The surface this nanobody covers on its target, a bacterial DUF4440 domain-containing protein, consists of two helical stretches and their adjoining loops, where nonpolar side chains lie among charged ones. All structures and binding outcomes here are computed, not measured.

Target sequence: MPSKLLPFLLFLGLSCGTVYGQTKRPKTSAAPAPQAAAPYKAAAQGELYQKVAKLDAEMFAAFNAKDVDKLMSYFAENVEFYHDKGGLSNFSQTKEGFARLFAQTPDISRTLVAGSLEVYPVKEYGAMHIGVHRFCHVENGKDDCGNSKFVMVWQQQGDAWKITRVVSYDH

Starting binder: DVQLVESGGGLVQPGGSLRLSCAASESIAGVKILAWYRQGPGEQRELVAVIFKSGSTYYADSVKGRFTISRDNAKNMVYLLMSNLRPEDTAVYYCNRGKTIPWGQGTQVTVSS

Computed backbone of the complex, before any changes:
């Protein structure tokens, strides 16, 4: 059953991956001075949580619609995408990986697993976006689905939010 | 229900060029994925090239650098320009909206010395 490997390995599984040198990170805007830290609790209903939940929904609506350019608009040009089966990808390699996935598995869909979303601030930078998502496609008339874990780091760039890091694992 | 009709196949020598056409019965301007596939003798149908609504493209490794997919939304046409053809490119070629519609008759490409 090669189909169970297809969604995970083809996501960004490039055999020609070259280790790219990283450019220095852009300077980030100074954030307001931090307040005294309180113990973190999952902020399931807070403003940051709602913001990231909306970004997740919009970005993966583009994924499910196979709109590669809209999907890539959520990524920073300096993104580093770490995949436990596919290795490290830059912006261009990430775009090519999505294009390949959509071309080879055009019925693939993504769903965020209910109750799995966690959101934490990254002080003076943006947010951590953590969860479990389920990818499905039809193989031989039956759903072929798998779950994987992810971490995405968003940087707030003025009014825009862009992903600068992705870790995709437990494939 | 959109229909896609393939044409432009033929017999060519190795190293030759050929342009395949795919005529759509309805507007393709809003179609997010248009693709060419091929099926060689005794083989399963395989993806060759994709063009997205944005103009972004994807090519199978076996044809990268030799084939070019394009779309003309005004004419409701999808094209596959094939250059430097090899005997291994011999197949029936099909276009589709990412496997979401029934397959057409295809167009035969034969690369033979």
């Amino acid at each position: 059953m090669p189909s169970k490997l297809l969604p995970f390995l083809l996501f960004l599984g490039l055999s020609c991956g070259t280790v790219y040198g990283q450019t220095k990170r852009p300077k980030t805007s100074a954030a307001p001075a931090p307040q005294a830290a309180a113990p973190y609790k999952a902020a399931a209903q807070g403003e940051l949580y709602q913001k990231v939940a909306k970004l997740d929904a919009e970005m993966f609506a583009a994924f499910n619609a196979k709109d590669v350019d809209k999907l890539m608009s959520y990524f920073a040009e300096n993104v580093e995408f770490y995949h436990d089966k596919g290795g490290l990808s830059n912006f261009s390699q990430t775009k090519e990986g999505f294009a390949r996935l959509f071309a080879q598995t055009p019925d693939i869909s993504r769903t965020l697993v209910a109750g799995s979303l966690e959101v934490y601030p990254v002080k003076e930078y943006g947010a951590m976006h953590i969860g479990v998502h389920r990818f499905c496609h039809v193989e031989n008339g039956k759903d072929d689905c798998g779950n994987s874990k992810f971490v995405m780091v968003w940087q707030q760039q003025g009014d825009a939010w862009k992903i600068t890091r992705v870790v995709s694992y437990d494939h | 229900d959109v229909q896609l009709v393939e044409s432009g196949g033929g017999l060519v020598q190795p190293g030759g060029s050929l342009r395949l056409s795919c005529a759509a019965s309805e507007s393709i301007a809003g179609v997010k994925i248009l693709a060419w596939y091929r099926q060689g003798p005794g083989e399963q149908r395989e993806l060759v090239a994709v063009i997205f609504k944005s103009g972004s493209t994807y090519y199978a490794d076996s044809v990268k650098g030799r084939f070019t997919i394009s779309r003309d939304n005004a004419k409701n046409m999808v094209y596959l320009l094939m250059s430097n053809l090899r005997p291994e490119d011999t197949a029936v070629y099909y276009c589709n909206r990412g496997k979401t519609i029934p397959w057409g008759q295809g167009t035969q490409v034969t690369v033979s010395s």

Under valine in place of Ile33 in the binder's CDR1 and phenylalanine in place of Tyr58 in CDR2, predicted affinity goes up sharply. The pose shifts, and Val33 keeps isoleucine's contact with target Lys66 while adding Phe102, Ala103 and Pro106. Phe58, lacking the hydroxyl, stays on target Ala99 and trades Arg100 for Glu96. Broader nonpolar packing may explain the gain, and both mutations are kept.

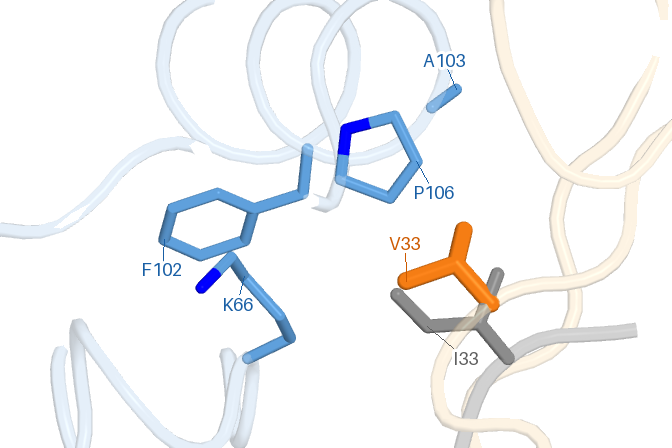
Valine in place of Ile33 beside target Lys66, Phe102, Ala103 and Pro106, with the old side chain gray, the new orange and the target blue. Throughout, dashed lines are the polar contacts of just the one model drawn; the description keeps to bonds found in a majority of the models.

With alanine in place of Gly98 and arginine in place of Lys99, both in CDR3, the modelled association deteriorates badly. Alanine rests on target Ala103 and Pro106, which glycine only grazes. Arginine lies against target Gln104 but loses lysine's backbone hydrogen bond to it and another bond to His137, probably too high a price.

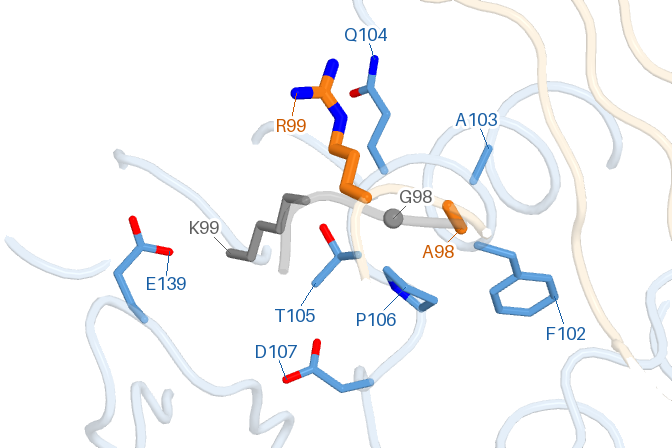
Alanine and arginine in place of Gly98 and Lys99, near target Ala103, Gln104 and Pro106.

Once leucine in place of Phe52 in CDR2 and aspartate in place of Gly98 are introduced, the predicted interaction strengthens. Leucine keeps target Val68 but gives up Ala99 and Phe102, while aspartate merely brushes Pro106. The benefit may come from a shifted pose, in which binder Lys32 forms a salt bridge with target Asp67 and binder Tyr37 meets target Ala103. Both mutations carry forward.

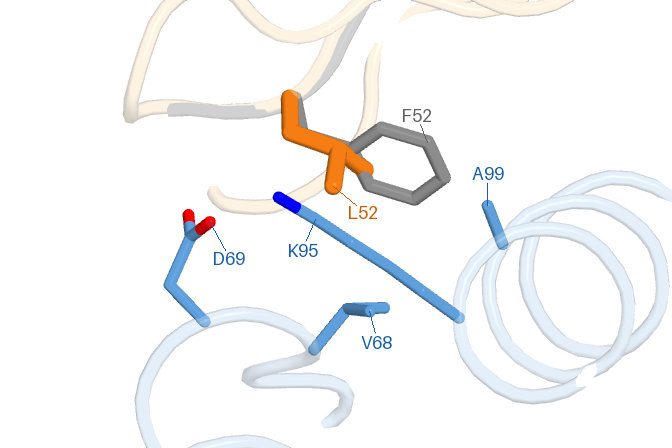
Leucine in place of Phe52 near target Val68 and Ala99, with the old binder laid onto the new pose.

Under phenylalanine in place of Lys32 in CDR1 and threonine in place of Phe58, predicted affinity falls far below that of the best design so far. No reliable pose emerges. Phenylalanine cannot form the salt bridge to target Asp67, and threonine presumably covers less of target Lys95, Glu96 and Ala99 than a ring does.

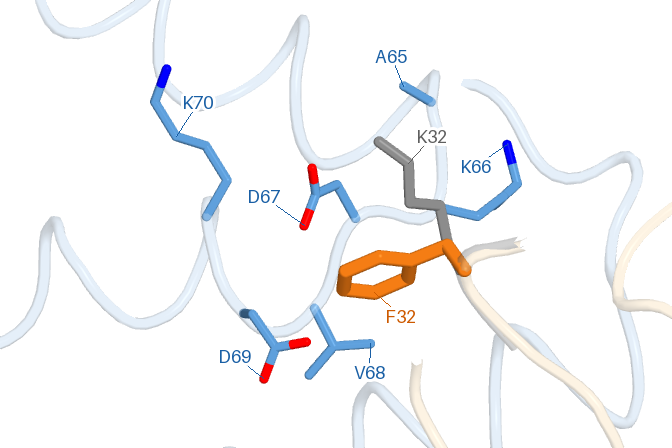
Phenylalanine in place of Lys32, laid onto the earlier pose near target Lys66 and Asp67.

With leucine in place of Lys32 and phenylalanine in place of Lys99, the computed association worsens greatly, and the binder's placement becomes uncertain. Binder Lys99 only skims target Pro106 beforehand, so losing the charge facing target Asp67 is the likelier cause.

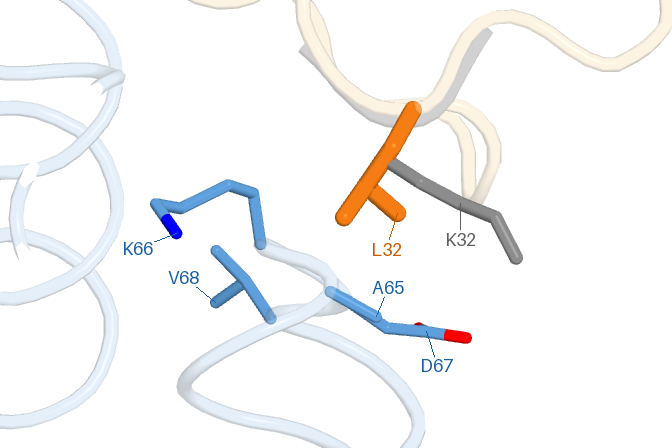
Leucine in place of Lys32, laid onto the earlier pose near target Lys66 and Asp67.

Once CDR2 carries tryptophan in place of Leu52 and tyrosine in place of Ser56, the predicted interaction weakens markedly. Tryptophan reaches beyond target Val68 to Ala99, Phe102 and the Lys66 backbone, while tyrosine replaces serine's hydrogen bond to target Lys95 with packing. The bulky rings may force the accompanying shift in pose, which breaks binder Lys32's salt bridge.

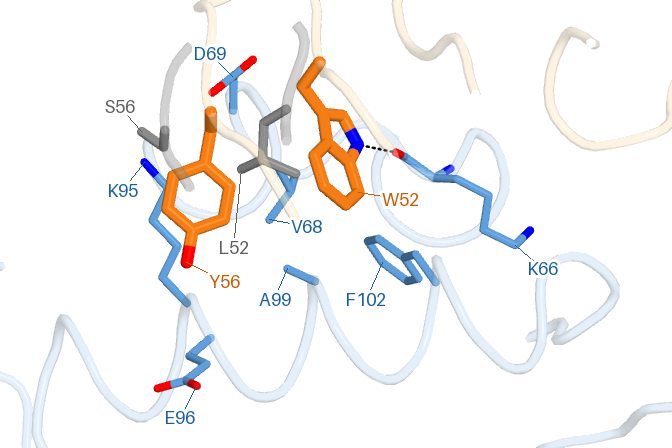
Tryptophan and tyrosine in place of Leu52 and Ser56, near target Val68, Lys95 and Phe102.

Under tyrosine in place of Leu52 and glycine in place of Ser54, expected affinity drops steeply, leaving no dependable pose. Glycine lacks the hydroxyl that serine offers target Asp69 and may loosen CDR2, while tyrosine may crowd target Val68.

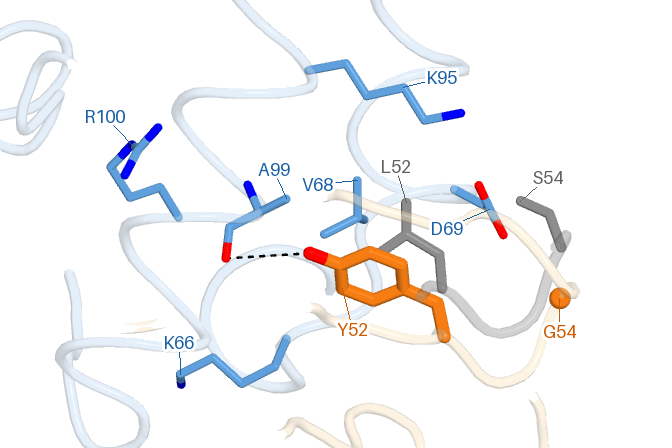
Tyrosine and glycine in place of Leu52 and Ser54, near target Val68 and Asp69.

With methionine in place of Ala35 in CDR1 and asparagine in place of Ser54, the modelled association deteriorates severely. Methionine meets target Ala103 more fully, and asparagine still bonds to target Asp69, though the backbone hydrogen bond disappears. That loss, along with binder Lys32's salt bridge, may outweigh the added packing.

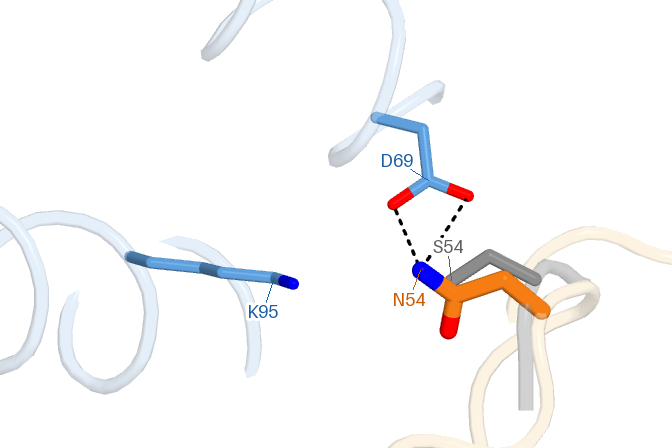
Asparagine in place of Ser54, near target Asp69 and Lys95.

Once valine in place of Ser54 and arginine in place of Tyr59 enter CDR2, the predicted interaction becomes much weaker. The pose is unresolved, but valine's side chain cannot hydrogen-bond to target Asp69, and arginine may be repelled by target Arg100, with which tyrosine shares a backbone hydrogen bond.

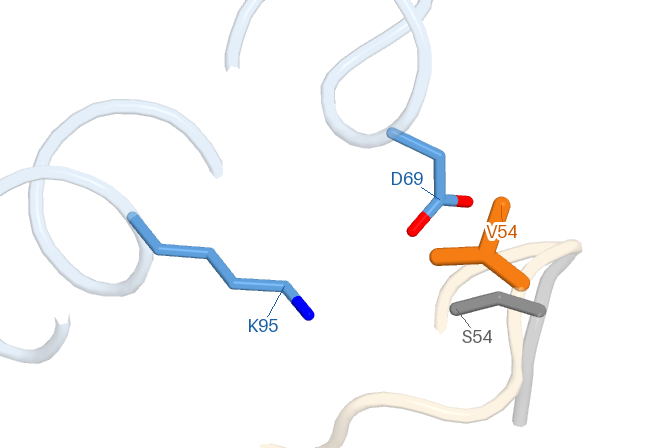
Valine in place of Ser54, laid onto the earlier pose near target Asp69 and Lys95.

Under tyrosine in place of Phe58 and glycine in place of Ile101 in CDR3, computed affinity goes down sharply. Tyrosine touches the same target residues as phenylalanine, and binder position 101 has no stable contact either way. Binder Lys32 loses its salt bridge, but contacts at the mutated sites do not explain the decline.

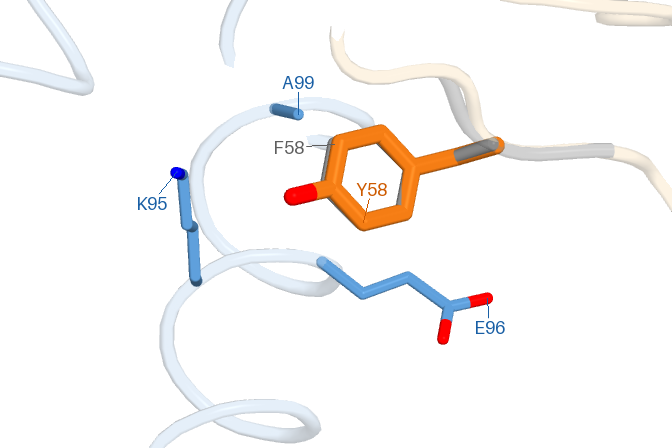
Tyrosine in place of Phe58, near target Lys95, Glu96 and Ala99.

With leucine in place of Thr100 and arginine in place of Ile101, the predicted association improves. Leucine gives CDR3 a contact with target Asp107 that threonine lacks. Arginine, like isoleucine, finds no lasting partner, though its charge may suit an exposed position. Neither can be credited alone, and both join the best design so far.

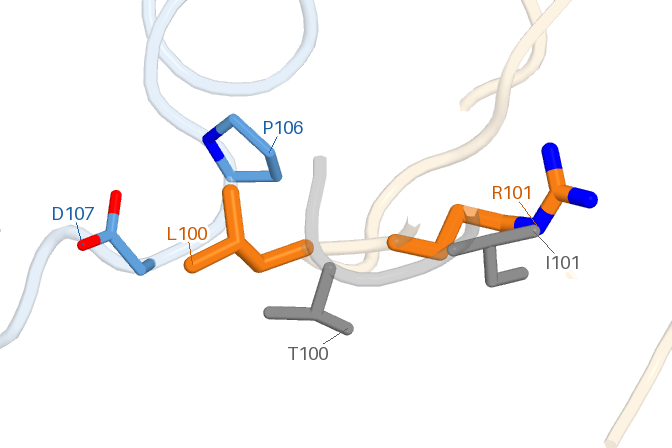
Leucine and arginine in place of Thr100 and Ile101, with target Pro106 and Asp107.

Once phenylalanine in place of Leu52 and alanine in place of Asp98 are introduced, the modelled interaction weakens greatly, without a trustworthy pose. In the best design so far, Leu52 now lies against target Val68, Asp69 and Ala99, and Asp98 against target Lys66. The mutations may spoil that fit and remove a favorable charge.

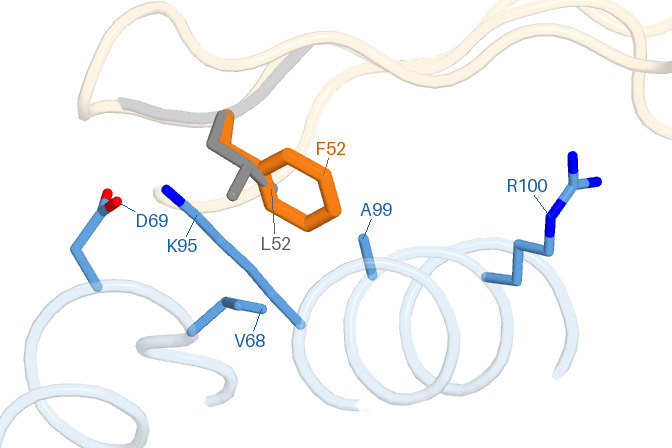
Phenylalanine in place of Leu52, laid onto the earlier pose near target Val68, Asp69 and Ala99.

Under leucine in place of Phe58 and phenylalanine in place of Leu100, predicted affinity plunges. Leu58 keeps target Glu96 and gains Arg100 but leaves Lys95 and Ala99, suggesting that a flat ring covers this helix better. Binder Phe100 scarcely reaches target Asp107.

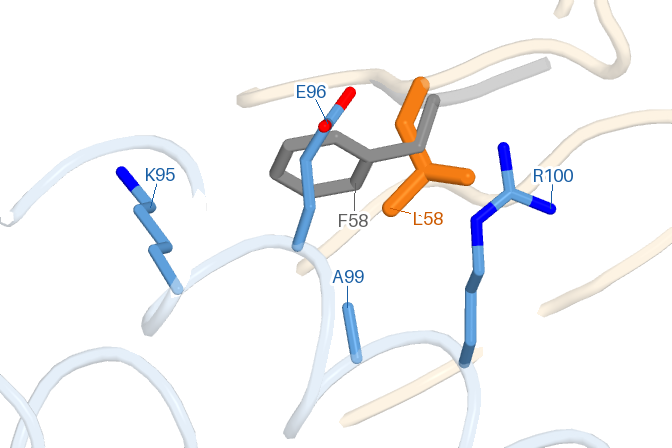
Leucine in place of Phe58, near target Lys95, Glu96, Ala99 and Arg100.

With asparagine in place of Phe58 and proline in place of Asp98, the computed association deteriorates badly. The small, polar asparagine retains only target Glu96, and proline exchanges target Lys66 for Pro106. Reduced helix coverage and the lost charge may both contribute.

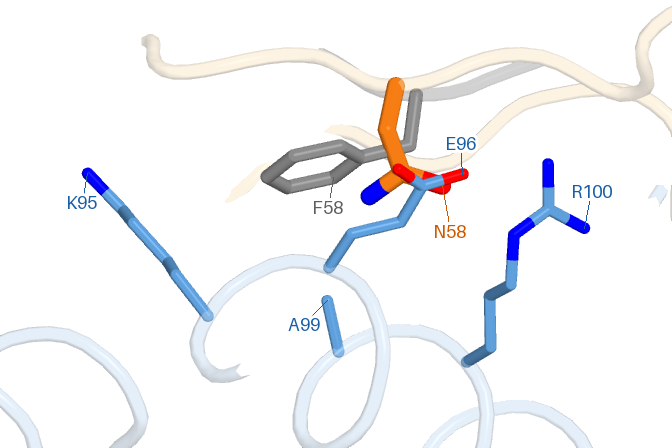
Asparagine in place of Phe58, near target Lys95, Glu96 and Ala99.

Once the binder has valine in place of both Ala35 and CDR3's Arg97, the predicted interaction weakens markedly. Val35 meets target Ala103 more fully, while Val97 loses a faint touch on target Pro106. The harm may be indirect, since binder Leu47 leaves target Arg100 and binder Asp98 leaves target Lys66.

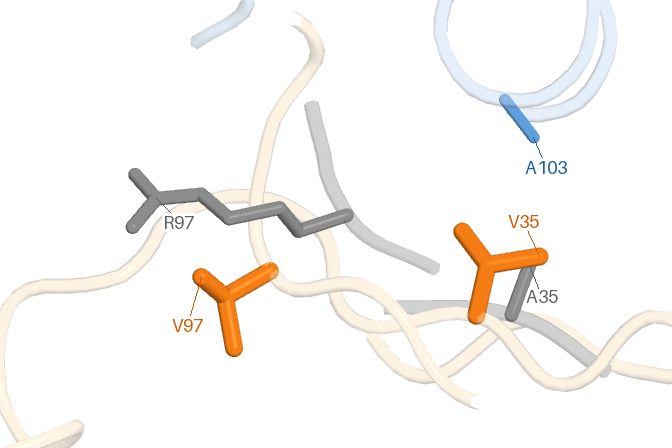
Valines in place of Ala35 and Arg97, with target Ala103.

Under phenylalanine in place of Leu52 and tyrosine in place of Phe58, expected affinity falls steeply. Phe52 trades target Asp69 for Phe102, and Tyr58 leaves target Lys95 and Glu96 to hydrogen-bond with Arg100. The pose shifts and binder Val33 and Tyr37 lose target Ala103, which may outweigh the new bond.

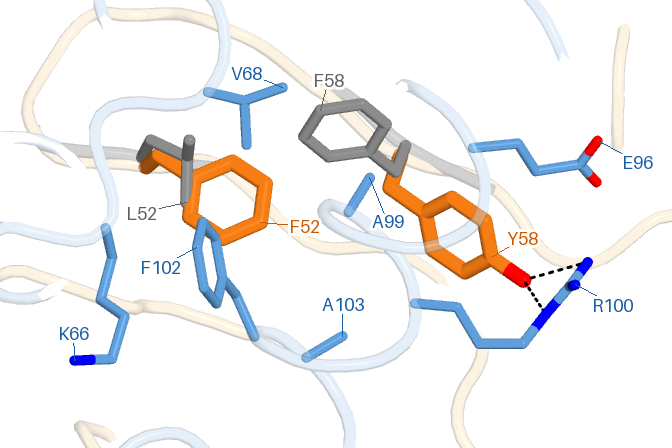
Phenylalanine and tyrosine in place of Leu52 and Phe58 near target Val68, Arg100 and Phe102, with the old binder laid onto the new pose.

With leucine in place of Lys32 and phenylalanine in place of Leu52, the modelled association worsens greatly. Leucine loses target Asp67, and phenylalanine leaves target Asp69 for Lys66 and Phe102. The shifted pose also costs binder Ser54 its backbone hydrogen bond, so new packing apparently fails to replace polar contacts.

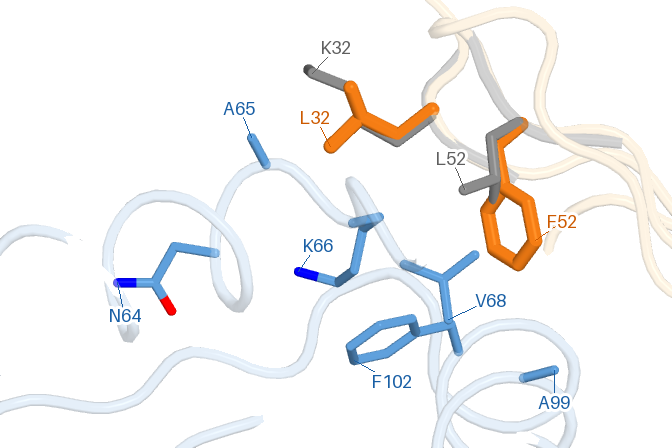
Leucine and phenylalanine in place of Lys32 and Leu52 near target Lys66, Val68 and Phe102, with the old binder laid onto the new pose.

The best design overall carries Val33, Leu52, Phe58, Asp98, Leu100 and Arg101. It is predicted to bind far better than the start, with a confidently modelled interface.

Final binder: DVQLVESGGGLVQPGGSLRLSCAASESIAGVKVLAWYRQGPGEQRELVAVILKSGSTFYADSVKGRFTISRDNAKNMVYLLMSNLRPEDTAVYYCNRDKLRPWGQGTQVTVSS

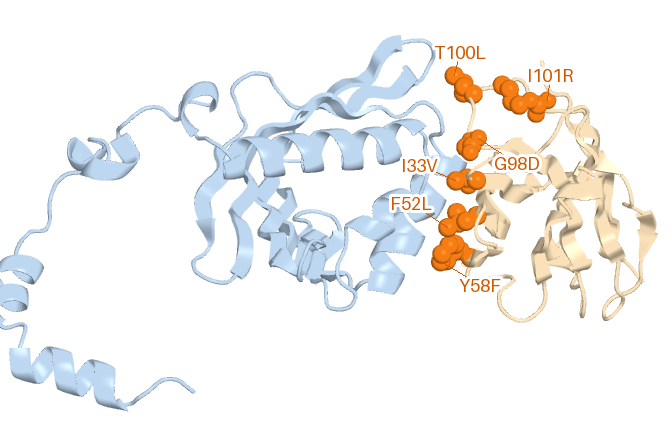
The final complex, with the target pale blue, the binder pale orange and the mutated side chains as orange spheres.

The predictions favor a binder with moderately sized nonpolar side chains: Val33 on target Phe102 and Ala103, Leu52 on target Val68 and Ala99, Phe58 along target Lys95, Glu96 and Ala99, and Leu100 beside target Asp107. The binder's framework adds Tyr37 and Leu47 around target Ala103. Polar partners complete the interface, with binder Ser54 and Ser56 hydrogen-bonding to target Asp69 and Lys95, and binder Lys32 and Asp98 facing the opposite charges of target Asp67 and Lys66.

Because the mutations come in pairs, each preference remains an inference. On that footing, the predictions argue against an aromatic ring at binder position 52, a larger residue at 35, a nonpolar one at 32, and replacing Ser54 or Phe58.